Engineer: A phenylalanine on a proline-rich loop marks this site on the target, endoribonuclease YbeY from Planctomycetota.

The target sequence is: MNEFSIDIADRQTCLVLDEPRLREAVVRVLTEERVHAANISLALVDDAEIHRVNREFLGHDYPTDVISFRLDENGGQKSEVRSQKSEAGGHQAVEPPNDSSFLPPSSFLLHPSLEGELIVSTETALREAAAHGWSPQDEVMLYLVHGLLHLCGYDDLTDEARPAMRVRERDILAGWQLIPTGLEA

The starting design, a 91-residue minibinder, is: MSNYTAMEKLEMMAEFLELKQQLRETPEYKKLFQENALLIMAPKRLIFQAFGAAKKPGGKKKAEKVFAENPEGWEQFEKTLAILREIAASQ

Backbone model:
């Protein structure tokens, strides 16, 4: 029924991760968000590697907790999820589609719903988990859910959009009995 | 030195996405992803930029500009595509 292809690469050493749990989370979030077809790549990395990705590919000289990439006709590129950076040099106004004289190849139509990549820092999760009263592995689940919701079109860059995304994050995590405490700041 | 037109580059990027989908369950692809996930993941950023530019008014010139501004990204993409083509040929 659903056509999900999920690749996970564990490239870090600071946490012991449960890859079946991560796969289940991807499937569950996408299913609950009514995604029927998706290709998801997830890399679990340390701060040094995610900092390198931020610097080399996004022009940001700092590590972050999660990076998500999606080709999105309506939302532009989402390059950072938990950064509170308000100076977004990557914001681009979405212009009307071009006329039919120059169209992307039909392969653009071969991705009818979701093509996404997530890069998650487990060292960040190790440092931040205590603020939520749960394990570093649970913090990784938060980053994964957060990144997946961005891939599904949620946004937390504005005060108007953020509450809906946070409510959805909490609802999904509550399905695993993951109820964060002490963290709304 | 690449002599591909912008449309040819976009077609090669479409091929990359198709090969990734076709190959992702093969042992060779899974090994490549485990050993160097970012080699596979990084080219998609240029793909997203190029496809996004191509969809805008004046898309041919906008896509050409994306490629002209990212020669190292294109070179990296070409190397990764060659690897996927080799995996496909070995099937």

Analyst: Every structure and binding outcome here comes from computation, and nothing is measured.

Engineer: The first trial makes the binder swaps Lys20→Arg, Arg24→His and Lys60→Arg. True or false: predicted binding falls below the starting design's.

Analyst: False; it improves, and this becomes the working design. On helix 1, Arg20 trades target Ser41 and Glu115 for hydrogen bonds to Ser5 and Asn39, and takes over position 24's salt bridge to target Asp7. His24 keeps target Ser5, and Arg60 keeps the target's loop phenylalanine, Phe102. No swap earns individual credit here.

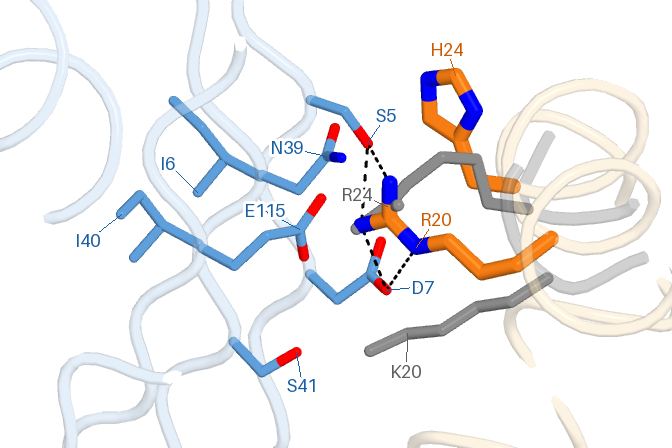
Lys20→Arg and Arg24→His, with old side chains gray, new ones orange, and target residues including Ser5, Asp7 and Asn39 blue. Dashes in these pictures mark polar contacts in a single prediction; the description keeps to bonds found in a majority of the models.

Engineer: Are Leu10→Ala, Tyr29→Ile and Lys44→Asn together predicted to improve on the working design?

Analyst: No, a step backward. Ala10 loses target Pro105, Ile29 cannot make tyrosine's hydrogen bond to target Asp7, and neutral Asn44 gives up the salt bridge to target Glu115. Any of these losses could matter.

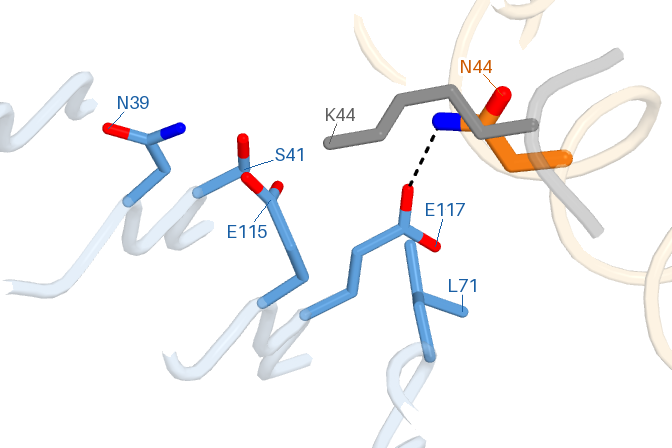
Lys44→Asn near target Leu71, Glu115 and Glu117.

Engineer: What is the expected outcome of Met7→Tyr, Gln34→Met and Phe51→Tyr?

Analyst: Probably greatly diminished binding. The original residues meet target Phe102, the Asp10 backbone and Phe108, respectively. The variant cannot be placed reliably on the target, so no new contacts point to a culprit.

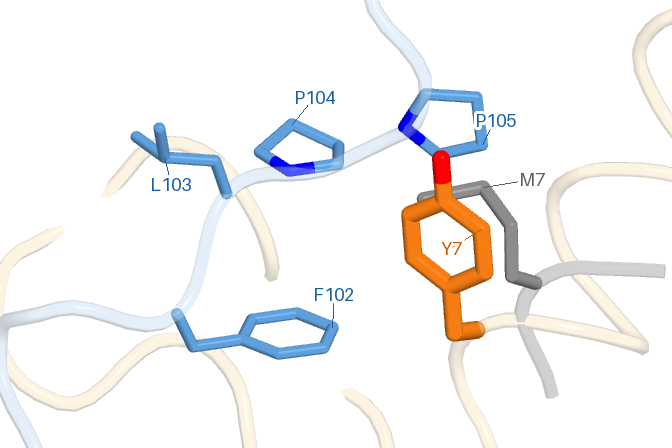
Met7→Tyr near target Phe102 through Pro105.

Engineer: I need a binder at least as good as the working design. Does Gly73→Leu clear that bar?

Analyst: Yes, it is predicted to surpass it, and the swap is kept. Glycine on helix 4 has no lasting target contact, whereas leucine rests against target Phe57. Covering that hydrophobic ring plausibly explains the gain.

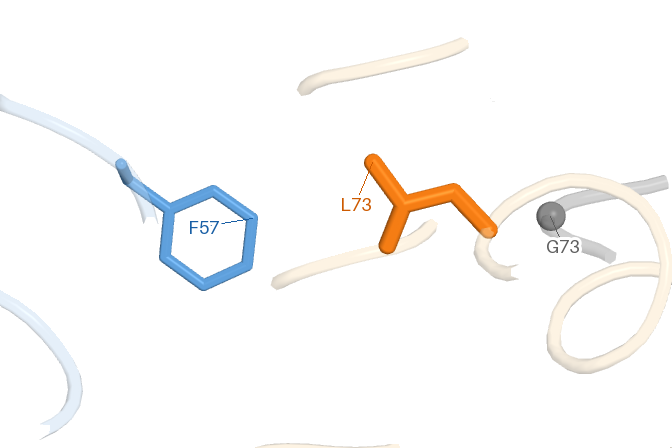
Gly73→Leu beside target Phe57.

Engineer: Is binding gained or reduced with Arg45→Asn and Phe51→Asn?

Analyst: Reduced, in the prediction. On helix 2, Asn45 keeps target Phe69 but loses Leu71 and the Glu117 salt bridge. Asn51 keeps target Phe108 but loses Pro105. Short, neutral amides seem ill suited to replace either a long cation or a hydrophobic ring.

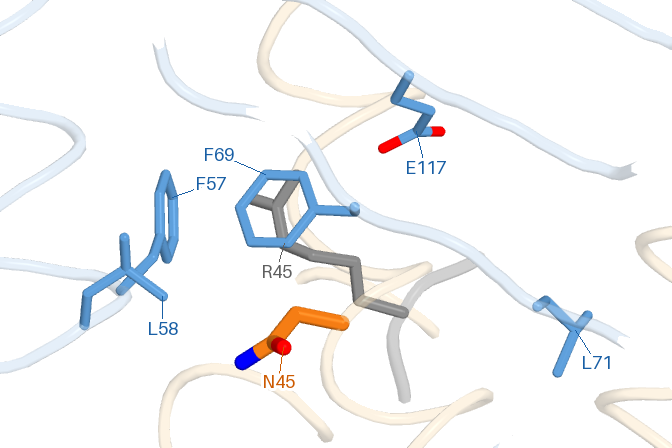
Arg45→Asn near target Phe69, Leu71 and Glu117.

Engineer: True or false: with Arg60→Tyr, the binder no longer binds as well as the working design.

Analyst: True, modelled binding is weaker. Arginine on helix 3 lies against target Phe102, while tyrosine only grazes target Asp99. Binder Ala6 and Ala63 also lose Phe102, suggesting a looser hold on the loop in this design.

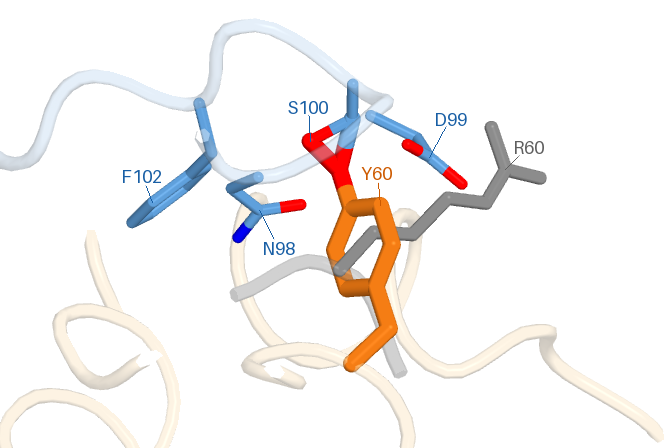
Arg60→Tyr near target Asp99 and Phe102.

Engineer: Is the variant with Lys55→Tyr, Pro57→Val and Leu73→Tyr a predicted improvement?

Analyst: No, a setback. Tyr55 keeps lysine's contact with target Pro104, but Val57, in a binder loop, loses target Glu95, Pro97 and Asn98. Tyr73 merely brushes target Glu56 and Phe57, so its larger side chain apparently buys no extra packing.

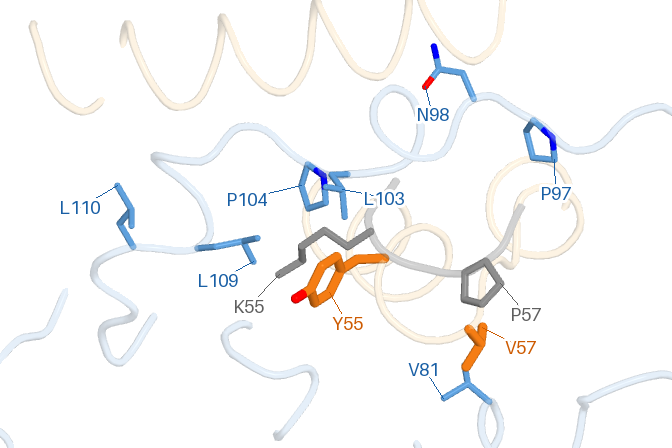
Lys55→Tyr and Pro57→Val near target Pro97, Asn98 and Pro104.

Engineer: What should I expect from Leu39→Lys with Lys55→Met?

Analyst: Improved binding is expected, and both carry forward. Position 39 has no stable target contact before or after. Met55 keeps target Pro104 and adds Phe108 and Leu109. A flexible, uncharged chain probably suits that greasy patch, though neither swap is tried alone.

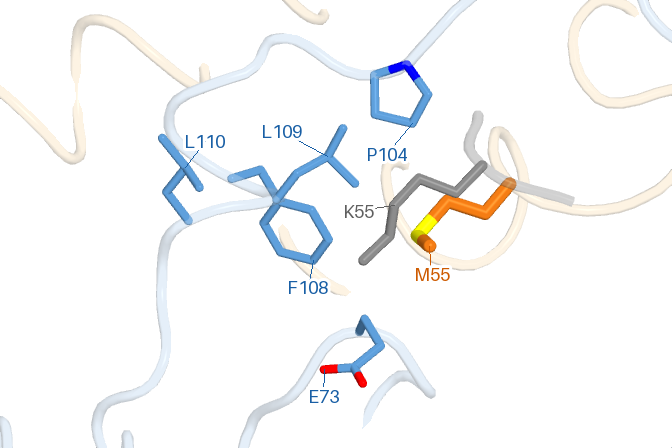
Lys55→Met near target Pro104, Phe108 and Leu109.

Engineer: Does a variant with Met7→Leu, Met41→Lys and Leu73→Gly at least match the working design?

Analyst: No, it is predicted to fall far short, with no trustworthy bound arrangement. Beforehand, Met7 touches target Phe102 and Leu103, Leu73 covers target Phe57, and Met41 sits on the target's strands at Ser41, Ala43, Glu117 and Ile119. Burying a charge there may be costly, but the trial also undoes the helpful Leu73 swap.

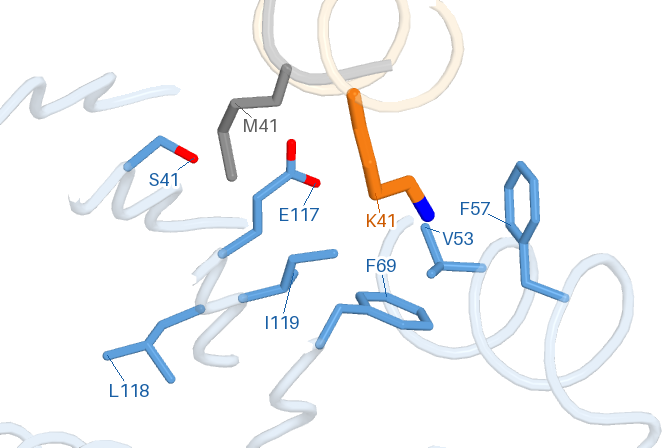
Met41→Lys near target Ser41, Glu117 and Ile119.

Engineer: Does Phe48→Tyr gain or lose binding?

Analyst: Neither; computed binding is about unchanged, and Phe48 stays. Both rings contact target Leu71, Asp72, Phe108 and Glu115, although tyrosine drops His111. The added hydroxyl appears tolerated without being useful.

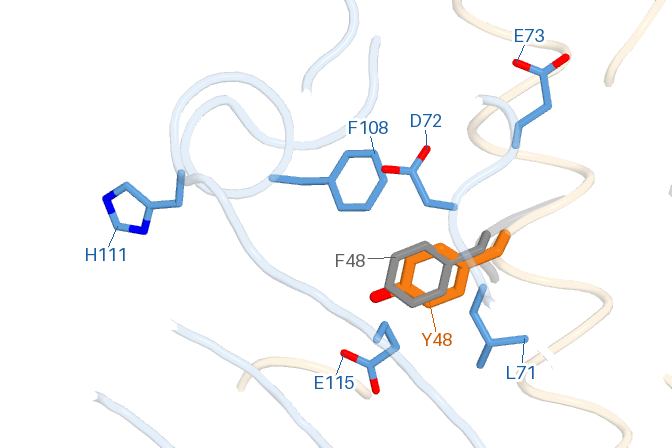
Phe48→Tyr near target Leu71, Phe108 and His111.

Engineer: True or false: Glu18→Leu, Phe51→Leu and Lys56→Gln together weaken binding.

Analyst: False; predicted binding is about as good, and the working design stands. Leu18 loses a hydrogen bond to target Ser107, and Gln56 loses a backbone one to target Asn98. Leu51 keeps target Phe108 and exchanges Pro105 for Pro104, hinting that a nonaromatic hydrophobe can serve there.

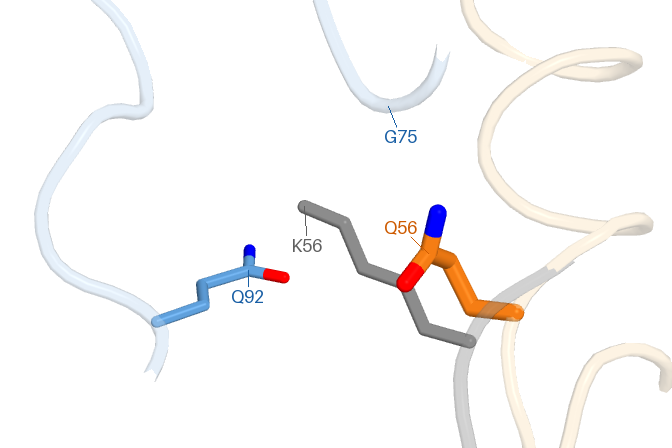
Lys56→Gln near target Gly75 and Gln92.

Engineer: Is Met7→Gln predicted to be an improvement?

Analyst: Yes, and it joins the working design. Glutamine preserves methionine's packing against target Phe102 and Leu103 and adds a hydrogen bond to the Leu103 backbone. Similar reach with a polar tip is the likely advantage.

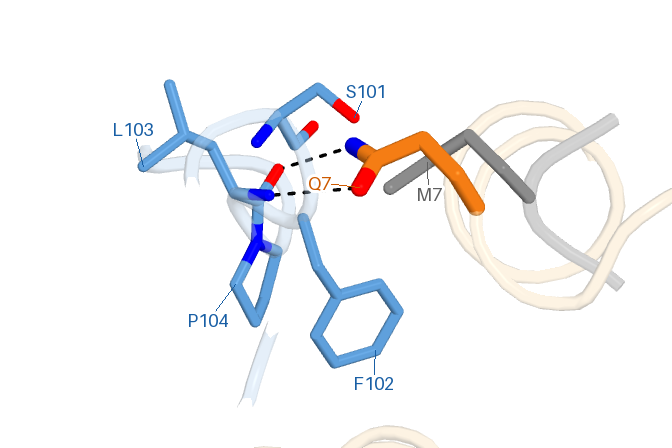
Met7→Gln beside target Phe102 and Leu103.

Engineer: What is the expected outcome of Gln34→Asn, Pro57→Gly and Glu72→Lys?

Analyst: Probably improved binding, so all three are kept. Asn34 retains the hydrogen bond to target Asp10's backbone but loses Ala9. Gly57 sheds a faint touch on target Glu95, and position 72 holds no target contact either way. Elsewhere, binder Lys44 gains contacts with target Ser41 and Glu117, while binder Gln7 loses its hydrogen bond. The swapped residues' own contacts don't explain the gain.

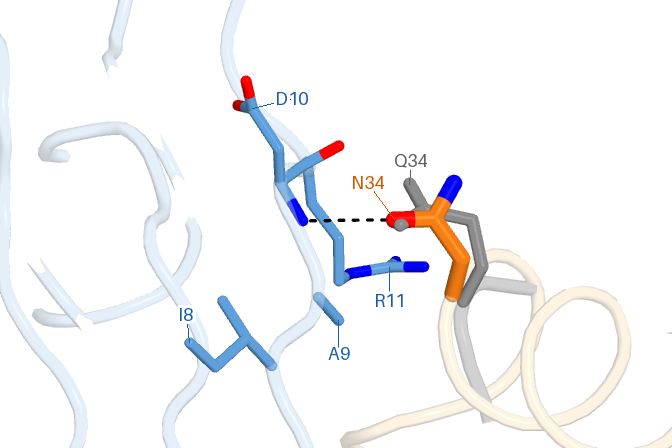
Gln34→Asn near target Ala9 and Asp10.

Engineer: With the working design as the bar, does Glu18→Asn plus Lys56→Ile clear it?

Analyst: No, modelled binding falls far short. Position 18 goes from no lasting contact to skimming target Ser107 and His111. Position 56 exchanges a light touch on target Asn74 for others around Gly75 and Glu95. Such marginal contacts leave the large drop unexplained.

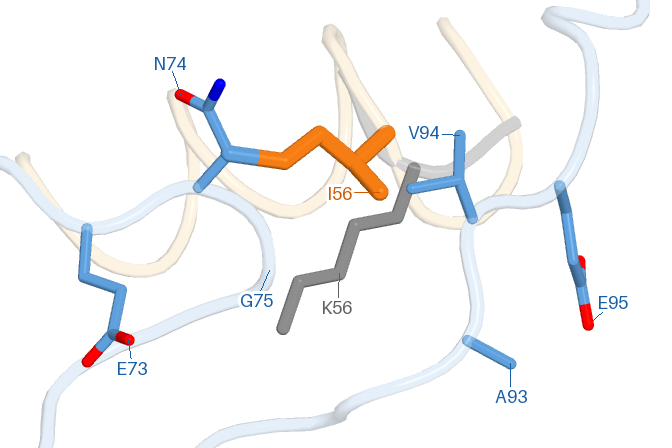
Lys56→Ile near target Asn74, Gly75 and Glu95.

Engineer: Is binding gained or reduced with Gln7→Val, His24→Lys and Arg60→Tyr?

Analyst: Sharply reduced, by prediction. Val7 loses light contacts with target Leu103 and Pro104, and Lys24 scarcely reaches target Ser5, where histidine packs. Tyr60 trades a graze of target Pro97 for firmer contacts with Asp99 and Phe102. The losses may outweigh that, as binder Tyr29 and Arg45 also lose packing.

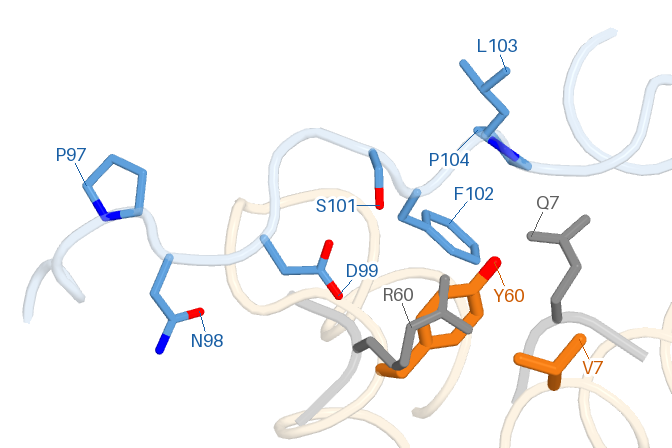
Arg60→Tyr and Gln7→Val near target Asp99, Phe102 and Leu103.

Engineer: True or false: with Arg20→Lys, binding no longer matches the working design's.

Analyst: True, it is predicted to be much weaker. Lysine keeps the salt bridge to target Asp7 but loses hydrogen bonds to the Ser5 backbone and Asn39. Charge alone seems insufficient: arginine's broad guanidinium group can engage several partners at once.

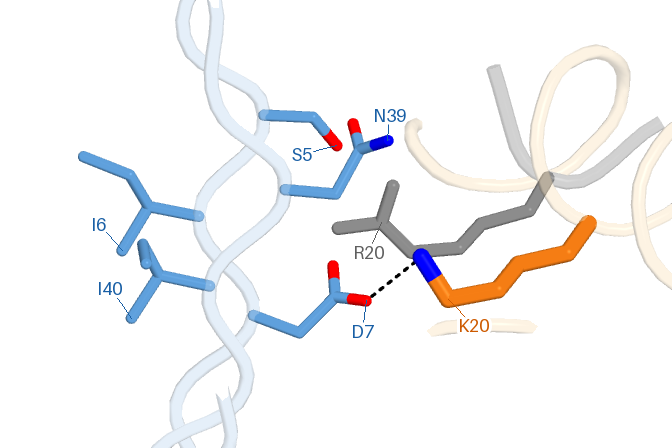
Arg20→Lys near target Ser5, Asp7 and Asn39.

Engineer: Does the prediction make Phe33→Lys an improvement?

Analyst: No, a large step backward, with no dependable placement on the target. Phenylalanine lies across target Asp7, Ile8, Ala9 and Ser41. That strand surface probably needs a flat, hydrophobic cover more than another positive charge near Asp7.

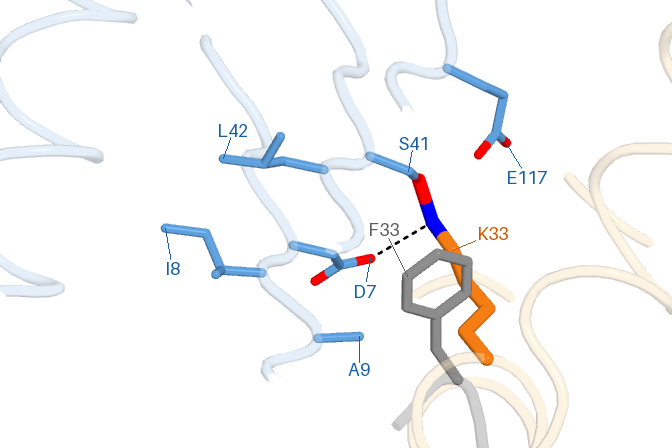
Phe33→Lys near target Asp7, Ile8, Ala9 and Ser41.

Engineer: Which design comes out best overall?

Analyst: The working design carrying Met7→Gln, Lys20→Arg, Arg24→His, Gln34→Asn, Leu39→Lys, Lys55→Met, Pro57→Gly, Lys60→Arg, Glu72→Lys and Gly73→Leu. Its interface is confidently modelled, and it is predicted to bind far better than the start.

Its sequence is: MSNYTAQEKLEMMAEFLELRQQLHETPEYKKLFNENALKIMAPKRLIFQAFGAAMKGGGRKKAEKVFAENPKLWEQFEKTLAILREIAASQ

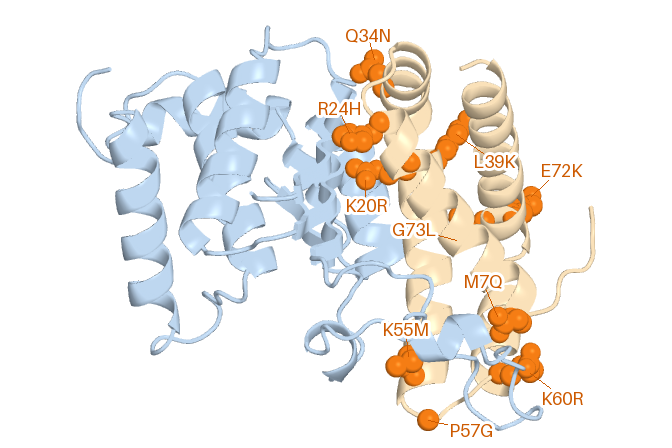
The final complex, with the target pale blue, the binder pale orange and side chains that differ from the start as orange spheres.

Engineer: What does this target want from a binder?

Analyst: The predictions favor hydrophobic cover for the target's strands, supplied by binder Phe33, Leu38 and Met41. Around that core they favor long, positive side chains: Arg20 at target Ser5, Asp7 and Asn39, supported by binder Tyr29, and Lys44 and Arg45 at the target's acidic Glu115 and Glu117 patch. Binder Phe48, Phe51 and Ala54 offer nonpolar surfaces to target loop residues Leu71, Phe108 and Phe102, respectively.

Single swaps make the strongest case for Arg20 and Phe33. Leu73 and Gln7 each improve predicted binding on arrival, although neither is among the final design's main contacts. The predictions argue against lysine at binder positions 20 or 33 and tyrosine at 60. Less certainly, because the swaps come in groups, they disfavor a charge at 41 and short polar side chains at 44, 45 and 51.